# Editing an antibody Fv against a Leptospira VOC family protein

The starting design is a 224-residue antibody Fv that sits across loops and neighbouring strands of its target, a VOC family protein from Leptospira. None of these binders has been made or assayed; all structures and binding effects are predictions.

Target sequence: MQKFYSVNLHGGEDTAKAAEFYKQLFGWQEGTLSEGHSELWANDSLRIVFSRPTKNCPVSPGTITMEFYDLPDFSKSGLVREEGTGNSSSYLSYLDPWKNRIWVYVR

Starting design: VH: EVQLVQSGAEVKKPGASVKVSCKASGYTDTLSPTHWVRQAPGQGLEWMGRIIPKKGATNYAQKFQGRVTMTRDTSISTAYMELSRLRSDDTAVYYCARPQMQYWGQGTLVTVSS VL: QSVLTQPPSVSEAPRQRVTISCSGSSSNIGGAQIHWYQQLPGKAPKLLIYYDRNRPAGVSDRFSGSKSGTSASLAISGLQSEDEADYYCAASFFELRVTVFGGGTKLTVL

This is the structural model for those sequences.
């Protein structure tokens, strides 16, 4: 039996900053914080790791999808809206400061 | 700045219907829900339901299921709430709110009396 | 019908701290996101806290929210006469796609 462990996103040079950004943005539960490796829990079983890219442990910016009952106001969040890309009738698309992409749906 | 402007106060007889409008300006995203919340005189807030303008999808509080209809016209950034078979205990101020219920309309007083 | 219970009223002196509770069953609160609203007399509600503890832009850090088990709380520190209002918790139930308001709490600043 296997166990899901984590999904890794691009965390830049100081990954604790990326983790704090997402903690403030989505209210995810704080795990380990450090410069090279930081963890948040998006729920009880989903660990999101913000990784510093290195030659031996490369990480690329990733895409996550978030579904909301109601949308927060992202205008002051530090997310950058990607206008004119994808299917704008179905979801909104944002980039974070580390070029990770967030697709946003309303349930 | 987001602004929600609602239609004016209405006086209705029991058994009639009322349709309240809510026009949004400043922020016209069609994915965010419009919520409808009412408040009877001296009472608390009561959530009635929501509509997602782009999809037209609705969710109603069980209390209002079968009497409430929420619609929209995205070309004029306007949401509507219609409540049918009115009774005296439907007398309330009716609010629209968007998104995260952060921006609220000014409220529409609906008075139901014989 | 509200499934969220708030005290009908609370009072506290200026510059002090007050908490307002919001409680329900563990399945109702534990699976819901909690929001808090302030309503001044004759005004529409104002969002203070969303998603349990986040403050929208322009809301003072004197307001804070928390959630633990079957209960959520709004704390207001440094009480001012302008804080005299009705306060509502609301629960958004993601899977059910509904929102429920608590009964409201009248805050008096003595």
């Amino acid at each position: 039996m296997q166990k899901f462990y984590s999904v890794n996103l691009h965390g830049g040079e100081d990954t604790a900053k990326a983790a704090e950004f997402y903690k403030q943005l989505f209210g995810w539960q704080e795990g380990t914080l450090s410069e090279g490796h930081s963890e948040l829990w998006a729920n009880d079983s989903l660990r999101i790791v913000f990784s510093r890219p290195t030659k031996n442990c490369p990480v690329s910016p990733g895409t996550i999808t978030m579904e909301f009952y109601d949308l927060p106001d992202f205008s002051k969040s530090g997310l950058v809206r990607e206008e004119g890309t994808g299917n704008s009738s179905s979801y909104l698309s944002y980039l974070d400061p580390w070029k990770n992409r967030i697709w946003v749906y309303v349930r | 700045e987001v602004q929600l402007v609602q239609s004016g106060a209405e006086v209705k007889k029991p058994g009639a219907s009322v349709k309240v409008s809510c026009k949004a300006s400043g922020y016209t995203d069609t994915l965010s829900p419009t919520h409808w919340v009412r408040q009877a005189p001296g009472q608390g807030l009561e959530w009635m339901g929501r509509i997602i303008p782009k999809k037209g999808a609705t969710n109603y509080a069980q209390k209002f299921q079968g009497r409430v209809t929420m619609t929209r016209d995205t070309s004029i950034s306007t949401a509507y709430m219609e409540l049918s078979r009115l009774r005296s205990d439907d007398t309330a101020v009716y609010y629209c709110a968007r998104p995260q219920m952060q921006y609220w309309g000014q409220g529409t007083l609906v008075t139901v009396s014989s | 019908q509200s499934v969220l219970t708030q005290p009908p009223s609370v009072s506290e002196a200026p510059r002090q701290r007050v908490t307002i509770s919001c409680s329900g069953s563990s399945s109702n609160i534990g699976g819901a996101q909690i929001h808090w609203y302030q309503q001044l007399p004759g005004k529409a509600p104002k969002l203070l806290i969303y998603y349990d503890r986040n403050r929208p832009a322009g809301v003072s850090d004197r307001f804070s929210g928390s959630k633990s088990g079957t209960s959520a709380s709004l704390a207001i520190s440094g009480l001012q006469s302008e804080d005299e209002a009705d306060y509502y918790c609301a629960a958004s139930f993601f899977e059910l796609r509904v929102t429920v308001f608590g009964g409201g709490t009248k805050l008096t600043v003595l």

Numbering is sequential along each chain, not by an antibody scheme. Binder residues are marked VH or VL.

Target Tyr69 lies at the centre, surrounded by VH His35, VH Arg50, VL Ser92, VL Phe94 and VL Thr99. VH His35 and VH Gln100 hydrogen-bond to target Asp70, and VH Tyr103 to target Asp73. VH Leu31 rests against target Ser90, Tyr91 and Leu92, while VL Glu95 forms a salt bridge with target Arg107. Each mutant is built from and compared with the best design so far, called the incumbent.

## VH Leu31→Ser, VL Gln33→Lys and VL Arg53→Ser

Q: Do these three edits make the binder stick better to the target?

A: Yes, they improve predicted binding, and the mutant becomes the incumbent. The small VH Ser31 in CDR-H1 gives up leucine's packing and only grazes the target. VL Lys33 comes within reach of target Phe26 and Gly27, while VL Ser53 loses arginine's faint touch on that glycine. Elsewhere, VH Pro99 settles against target Pro72 and Asp73, VL Tyr50 bonds to the backbone of target Gln24, and VL Tyr51 loses its original contacts. No single edit can be credited.

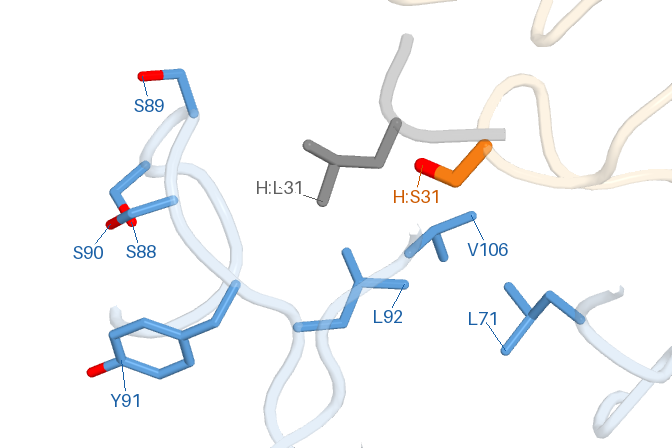
VH Leu31→Ser near target Ser90, Tyr91 and Leu92, with the old side chain gray, the new one orange and target residues blue. These views use one predicted model apiece and draw its polar contacts as dashes; some don't hold up in repeat predictions, and the text doesn't count them.

## VL Asn54→Ser

Q: Does VL Asn54→Ser reduce the binder's affinity?

A: No, predicted affinity seems steady, and the incumbent stays. In CDR-L2, asparagine hydrogen-bonds to the backbone of target Lys23 and serine to that of target Gln24. Both lie against the glutamine, so one small polar residue appears to stand in for the other.

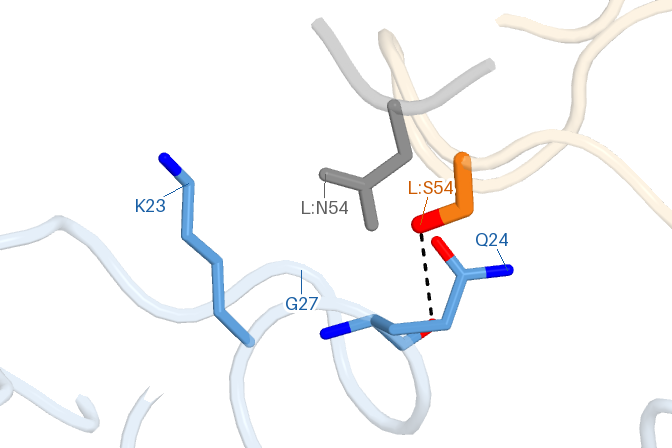
VL Asn54→Ser beside target Lys23, Gln24 and Gly27.

## VH Pro99→Leu

Q: Would the VH Pro99→Leu mutant bind more weakly than the incumbent, or more strongly?

A: More strongly, by prediction, and the edit is carried forward. Both residues contact target Pro72 and Asp73 from CDR-H3. Leucine may fit the target's proline ring better, or free a backbone that proline constrains. Elsewhere, VH Asp29 gains a salt bridge to target Arg81, while VH Lys55 and VL Tyr50 each lose a hydrogen bond. The gain belongs to this edit, though its mechanism is uncertain.

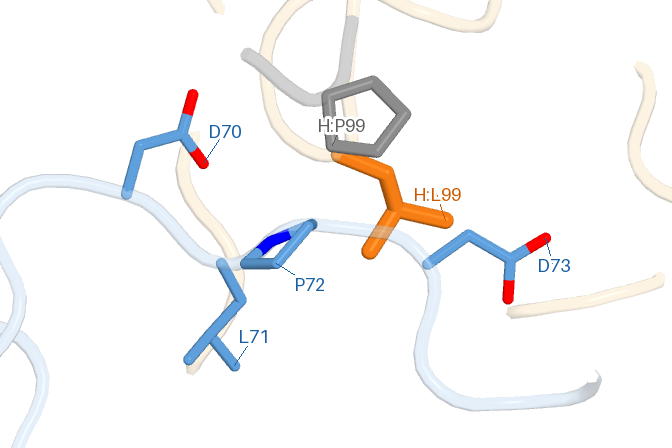
VH Pro99→Leu beside target Asp70, Leu71, Pro72 and Asp73.

## VH Ser31→Leu and VL Ser92→Asn

Q: Does this pair lose or gain affinity relative to the incumbent?

A: It gains predicted affinity, and both edits are kept. The restored VH Leu31 covers target Tyr91 and Leu92, where serine reaches only the latter, a plausible benefit of a larger nonpolar group. VL Asn92 in CDR-L3 meets target Tyr69, as serine does. VH Lys55 and VL Tyr50 recover their hydrogen bonds and VH Ser32 contacts target Leu71, although the VH Asp29 salt bridge goes. The two edits' contributions cannot be separated.

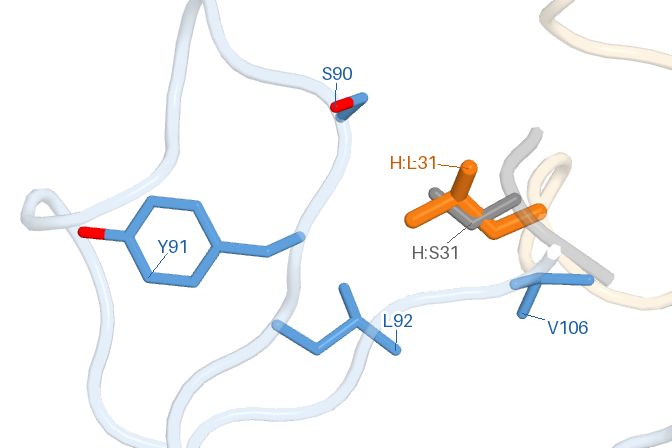
VH Ser31→Leu beside target Ser90, Tyr91, Leu92 and Val106.

## VH Lys54→Ala and VL Asn54→Ser

Q: Do these edits improve binding, or are they a liability?

A: Neither; they are predicted to be neutral and are not kept. At VH position 54 in CDR-H2, lysine and alanine both merely brush target Ser89. VL Ser54 again moves a hydrogen bond from the backbone of target Lys23 to that of Gln24, apparently an even trade.

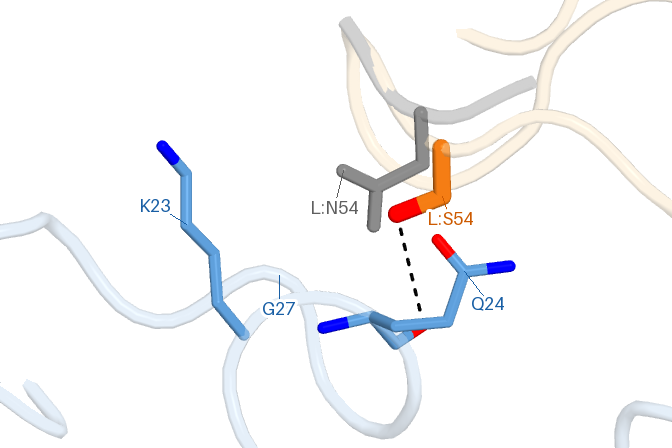
VL Asn54→Ser with target Lys23, Gln24 and Gly27.

## VH Lys54→Ala

Q: Is the mutant with VH Lys54→Ala alone a better binder than the incumbent?

A: No, they are computed to be on par, so lysine stays. Its marginal contact with target Ser89 seems to need neither length nor charge. VH Ser32 lets go of target Leu71, and VH Lys55 of the target Val106 backbone, at no evident cost.

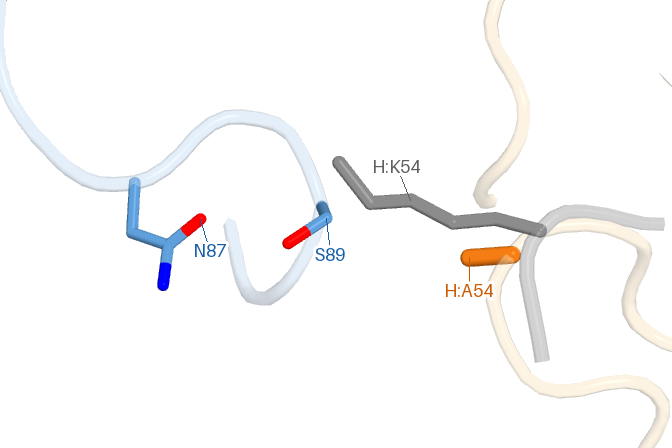
VH Lys54→Ala near target Asn87 and Ser89.

## VH Leu31→His and VL Phe94→Leu

Q: Do these two edits help the binder hold the target?

A: No, predicted binding stays roughly where it is, and neither is adopted. VH His31 keeps target Leu92 but loses Tyr91. VL Leu94 keeps target Glu67 and Tyr69 but lacks phenylalanine's reach to Phe68 and Arg107. The contacts do not explain why these losses are tolerated.

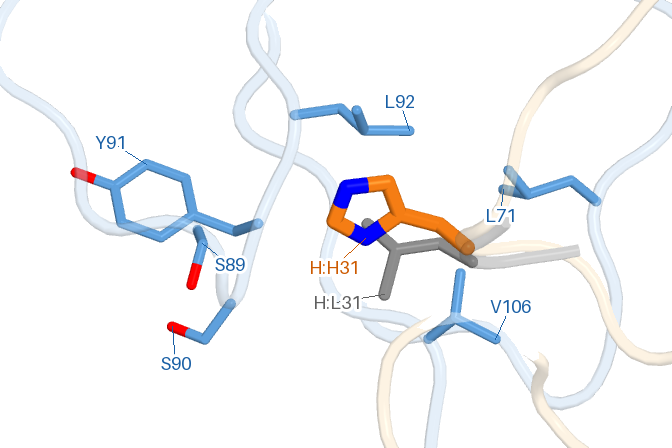
VH Leu31→His near target Ser90, Tyr91 and Leu92.

## VL Val98→Ile

Q: Does VL Val98→Ile lower affinity?

A: No, modelled affinity holds steady, and valine remains. Either residue only skims target Tyr69 from CDR-L3, so the extra carbon probably buries little new surface.

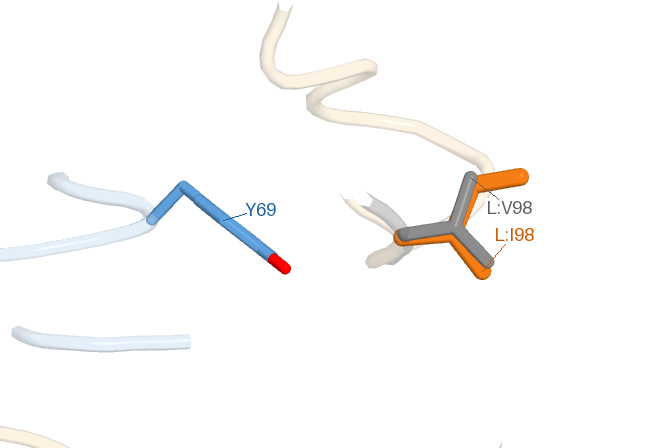
VL Val98→Ile near target Tyr69.

## VH Lys54→Ala, VL Asp52→Asn and VL Val98→Ile

Q: Would this triple mutant be weaker or stronger than the incumbent?

A: Probably neither; the predictions are roughly equal, and the incumbent stands. VH Ala54 now rests on target Ser89, and VL Ile98 remains at the fringe of target Tyr69. VL position 52 has no lasting target contact with either residue, which may be why removing its charge passes unnoticed.

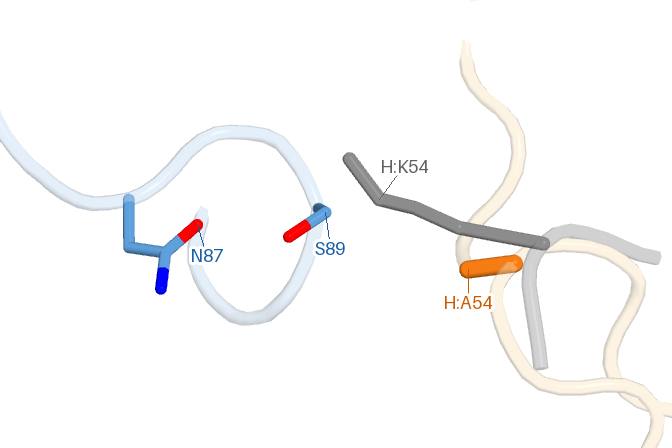
VH Lys54→Ala with target Asn87 and Ser89.

## VH Arg50→Phe

Q: Does VH Arg50→Phe gain affinity or lose it?

A: It loses predicted affinity and is dropped. From CDR-H2, arginine lies against target Tyr69 and hydrogen-bonds to the backbones of target Tyr69 and Arg107. Phenylalanine keeps the packing but cannot donate those bonds, the likely cause of the loss. VH Pro33 also parts from target Val106, and VH His35 no longer presses on target Asp70. New contacts from VH Gln100 evidently do not compensate.

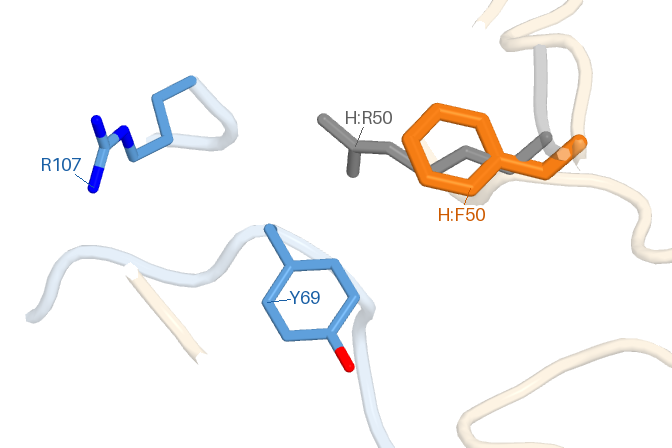
VH Arg50→Phe beside target Tyr69 and Arg107.

## VH Lys54→Ala and VL Val98→Ile

Q: Is this combination an improvement or a liability?

A: Neither; its computed effect is neutral, and it is set aside. VH Ala54 sits more closely on target Ser89 than lysine does, while VL Ile98, like valine, hardly meets target Tyr69. Both positions look peripheral.

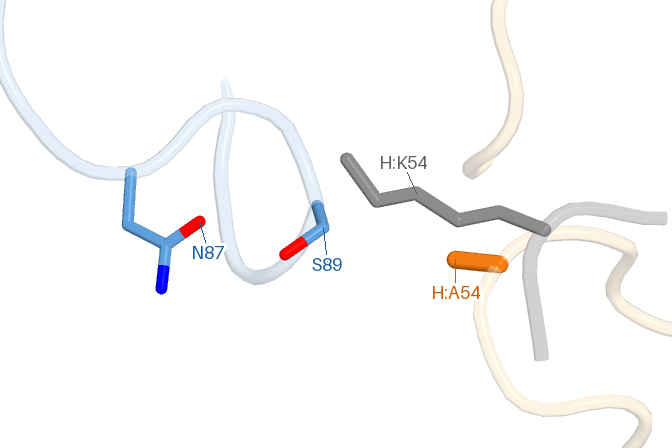
VH Lys54→Ala alongside target Asn87 and Ser89.

## VL Tyr50→Phe, VL Asn92→Thr and VL Glu95→Phe

Q: Is this version a better binder than the incumbent?

A: No, it is predicted to be poorer and is discarded. Without its hydroxyl, the framework residue at VL position 50 loses hydrogen bonds to the backbone and side chain of target Gln24 and leans on target Pro72 instead. VL Phe95 exchanges the salt bridge with target Arg107 for a glancing touch, while VL Thr92 keeps contact with target Tyr69. The lost polar interactions are plausible causes, but neither is tested alone.

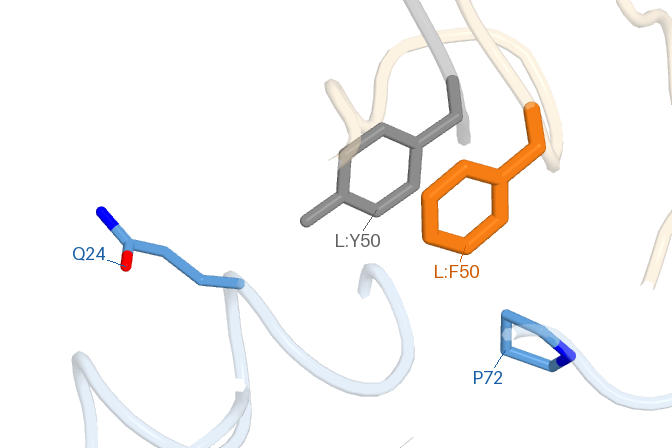
VL Tyr50→Phe with target Gln24 and Pro72.

## VL Asn54→Ser on the current incumbent

Q: Does VL Asn54→Ser tighten binding in this background?

A: No, expected binding is about the same, and asparagine stays. The hydrogen bond again shifts from the backbone of target Lys23 to that of Gln24. VL Tyr50 and VL Tyr51 also pick up target Pro72, a reminder that added contacts need not improve a prediction.

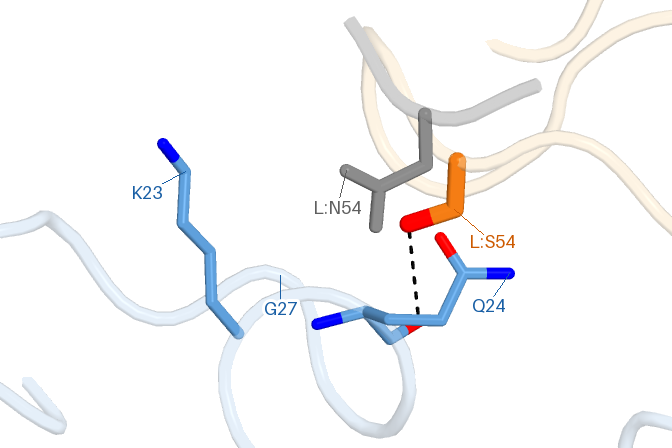
VL Asn54→Ser near target Lys23, Gln24 and Gly27.

## VL Tyr51→Gly and VL Arg97→Val

Q: Do these edits reduce affinity?

A: Yes, predicted affinity falls sharply, and the incumbent stays. VL Tyr51 in CDR-L2 covers target Leu25, Phe26 and Gly27 at the end of a helix, and glycine leaves that patch bare. VL Val97 removes a positive charge near target Arg107 and nestles against it and target Tyr69, which looks favorable. Losing the ring is therefore the likelier cause, though it is not isolated, and VH His35 and VH Arg50 also lose packing at the centre.

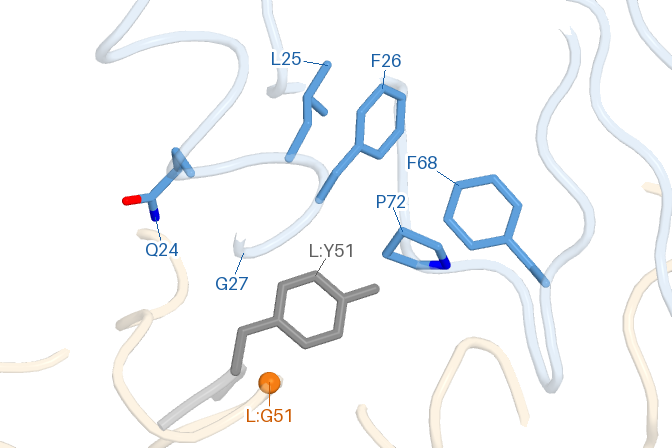
VL Tyr51→Gly near target Leu25, Phe26 and Gly27.

## VH Tyr27→Trp, VH Leu99→Gly and VL Tyr51→His

Q: Would this mutant bind more weakly or more strongly than the incumbent?

A: More weakly, according to the prediction, so it is not kept. VH Gly99 gives up leucine's hold on target Pro72 and Asp73. VH Trp27 reaches that pair, whereas tyrosine only brushes target Tyr94. VL His51 retains target Phe26 but loses Leu25 and Gly27. The two smaller residues may cost more than tryptophan returns.

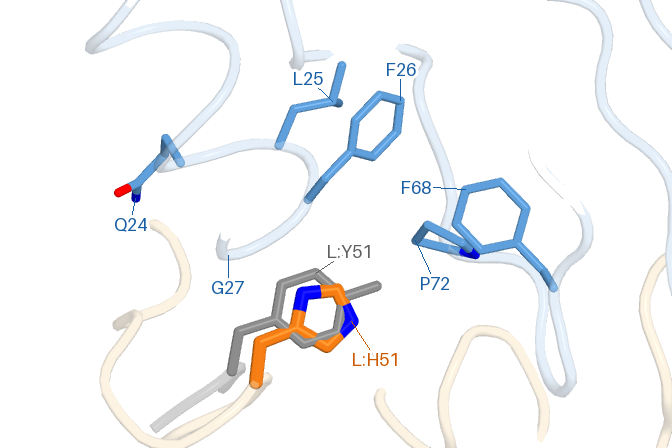
VL Tyr51→His near target Leu25, Phe26 and Gly27.

## VH Tyr27→Trp, VH Arg50→Lys and VL Tyr50→Glu

Q: Is affinity lost or gained with these edits?

A: A great deal of predicted affinity is lost, and the mutant is rejected. VH Lys50 preserves arginine's hydrogen bonds and packing, and VH Trp27 finds no stable partner. VL Glu50 loses both bonds to target Gln24 and puts a negative charge near target Pro72, in a loop that already carries two aspartates. VH Leu99 also slips off that proline. Glutamate is the leading suspect, but the other edits may contribute.

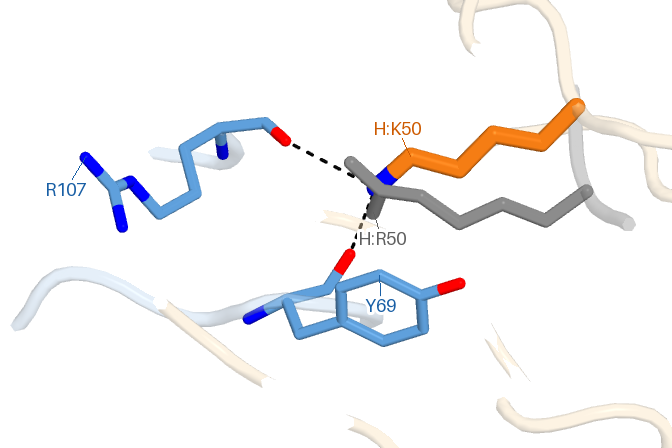
VH Arg50→Lys beside target Tyr69 and Arg107.

## The final design and what the target wants

The best design is the incumbent formed by VH Ser31→Leu and VL Ser92→Asn. With VH Leu31 restored, it differs from the start by VH Pro99→Leu, VL Gln33→Lys, VL Arg53→Ser and VL Ser92→Asn. It is predicted to bind far better than the start, with moderate confidence in the modelled interface.

Final design: VH: EVQLVQSGAEVKKPGASVKVSCKASGYTDTLSPTHWVRQAPGQGLEWMGRIIPKKGATNYAQKFQGRVTMTRDTSISTAYMELSRLRSDDTAVYYCARLQMQYWGQGTLVTVSS VL: QSVLTQPPSVSEAPRQRVTISCSGSSSNIGGAKIHWYQQLPGKAPKLLIYYDSNRPAGVSDRFSGSKSGTSASLAISGLQSEDEADYYCAANFFELRVTVFGGGTKLTVL

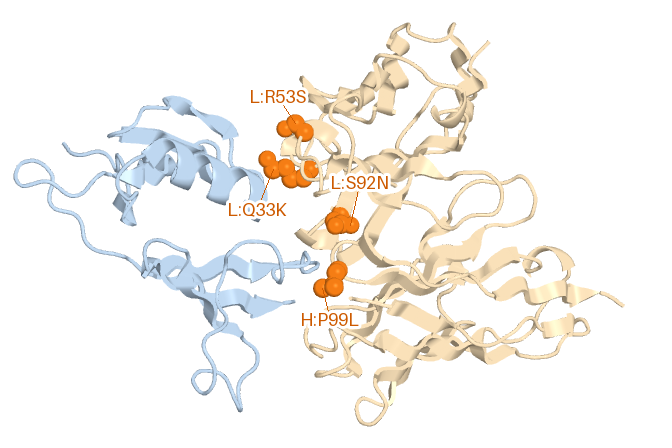
The final complex, with the target pale blue, the binder pale orange and side chains that differ from the start as orange spheres.

The predictions favor a binder that encloses the target loop from Tyr69 to Asp73. That means a hydrogen-bond donor such as arginine at VH position 50, and leucine at VH position 99 against target Pro72, the only gain traced to a single edit. VH His35, VH Gln100, VH Tyr103 and VL Thr99 supply further hydrogen bonds, though no mutant tests them.

Around that centre, the predictions favor tyrosine at VL position 50 to bond with target Gln24, a broad ring at VL position 51 over target Leu25 to Gly27, and an acid at VL position 95 facing target Arg107. These preferences are inferred from combined edits. VH positions 31 and 54 and VL positions 52, 54, 94 and 98 appear more forgiving. The changes to avoid are replacing bonded polar groups with plain aromatic rings, shrinking packed side chains to glycine and, probably, adding negative charge beside the target's acidic loop.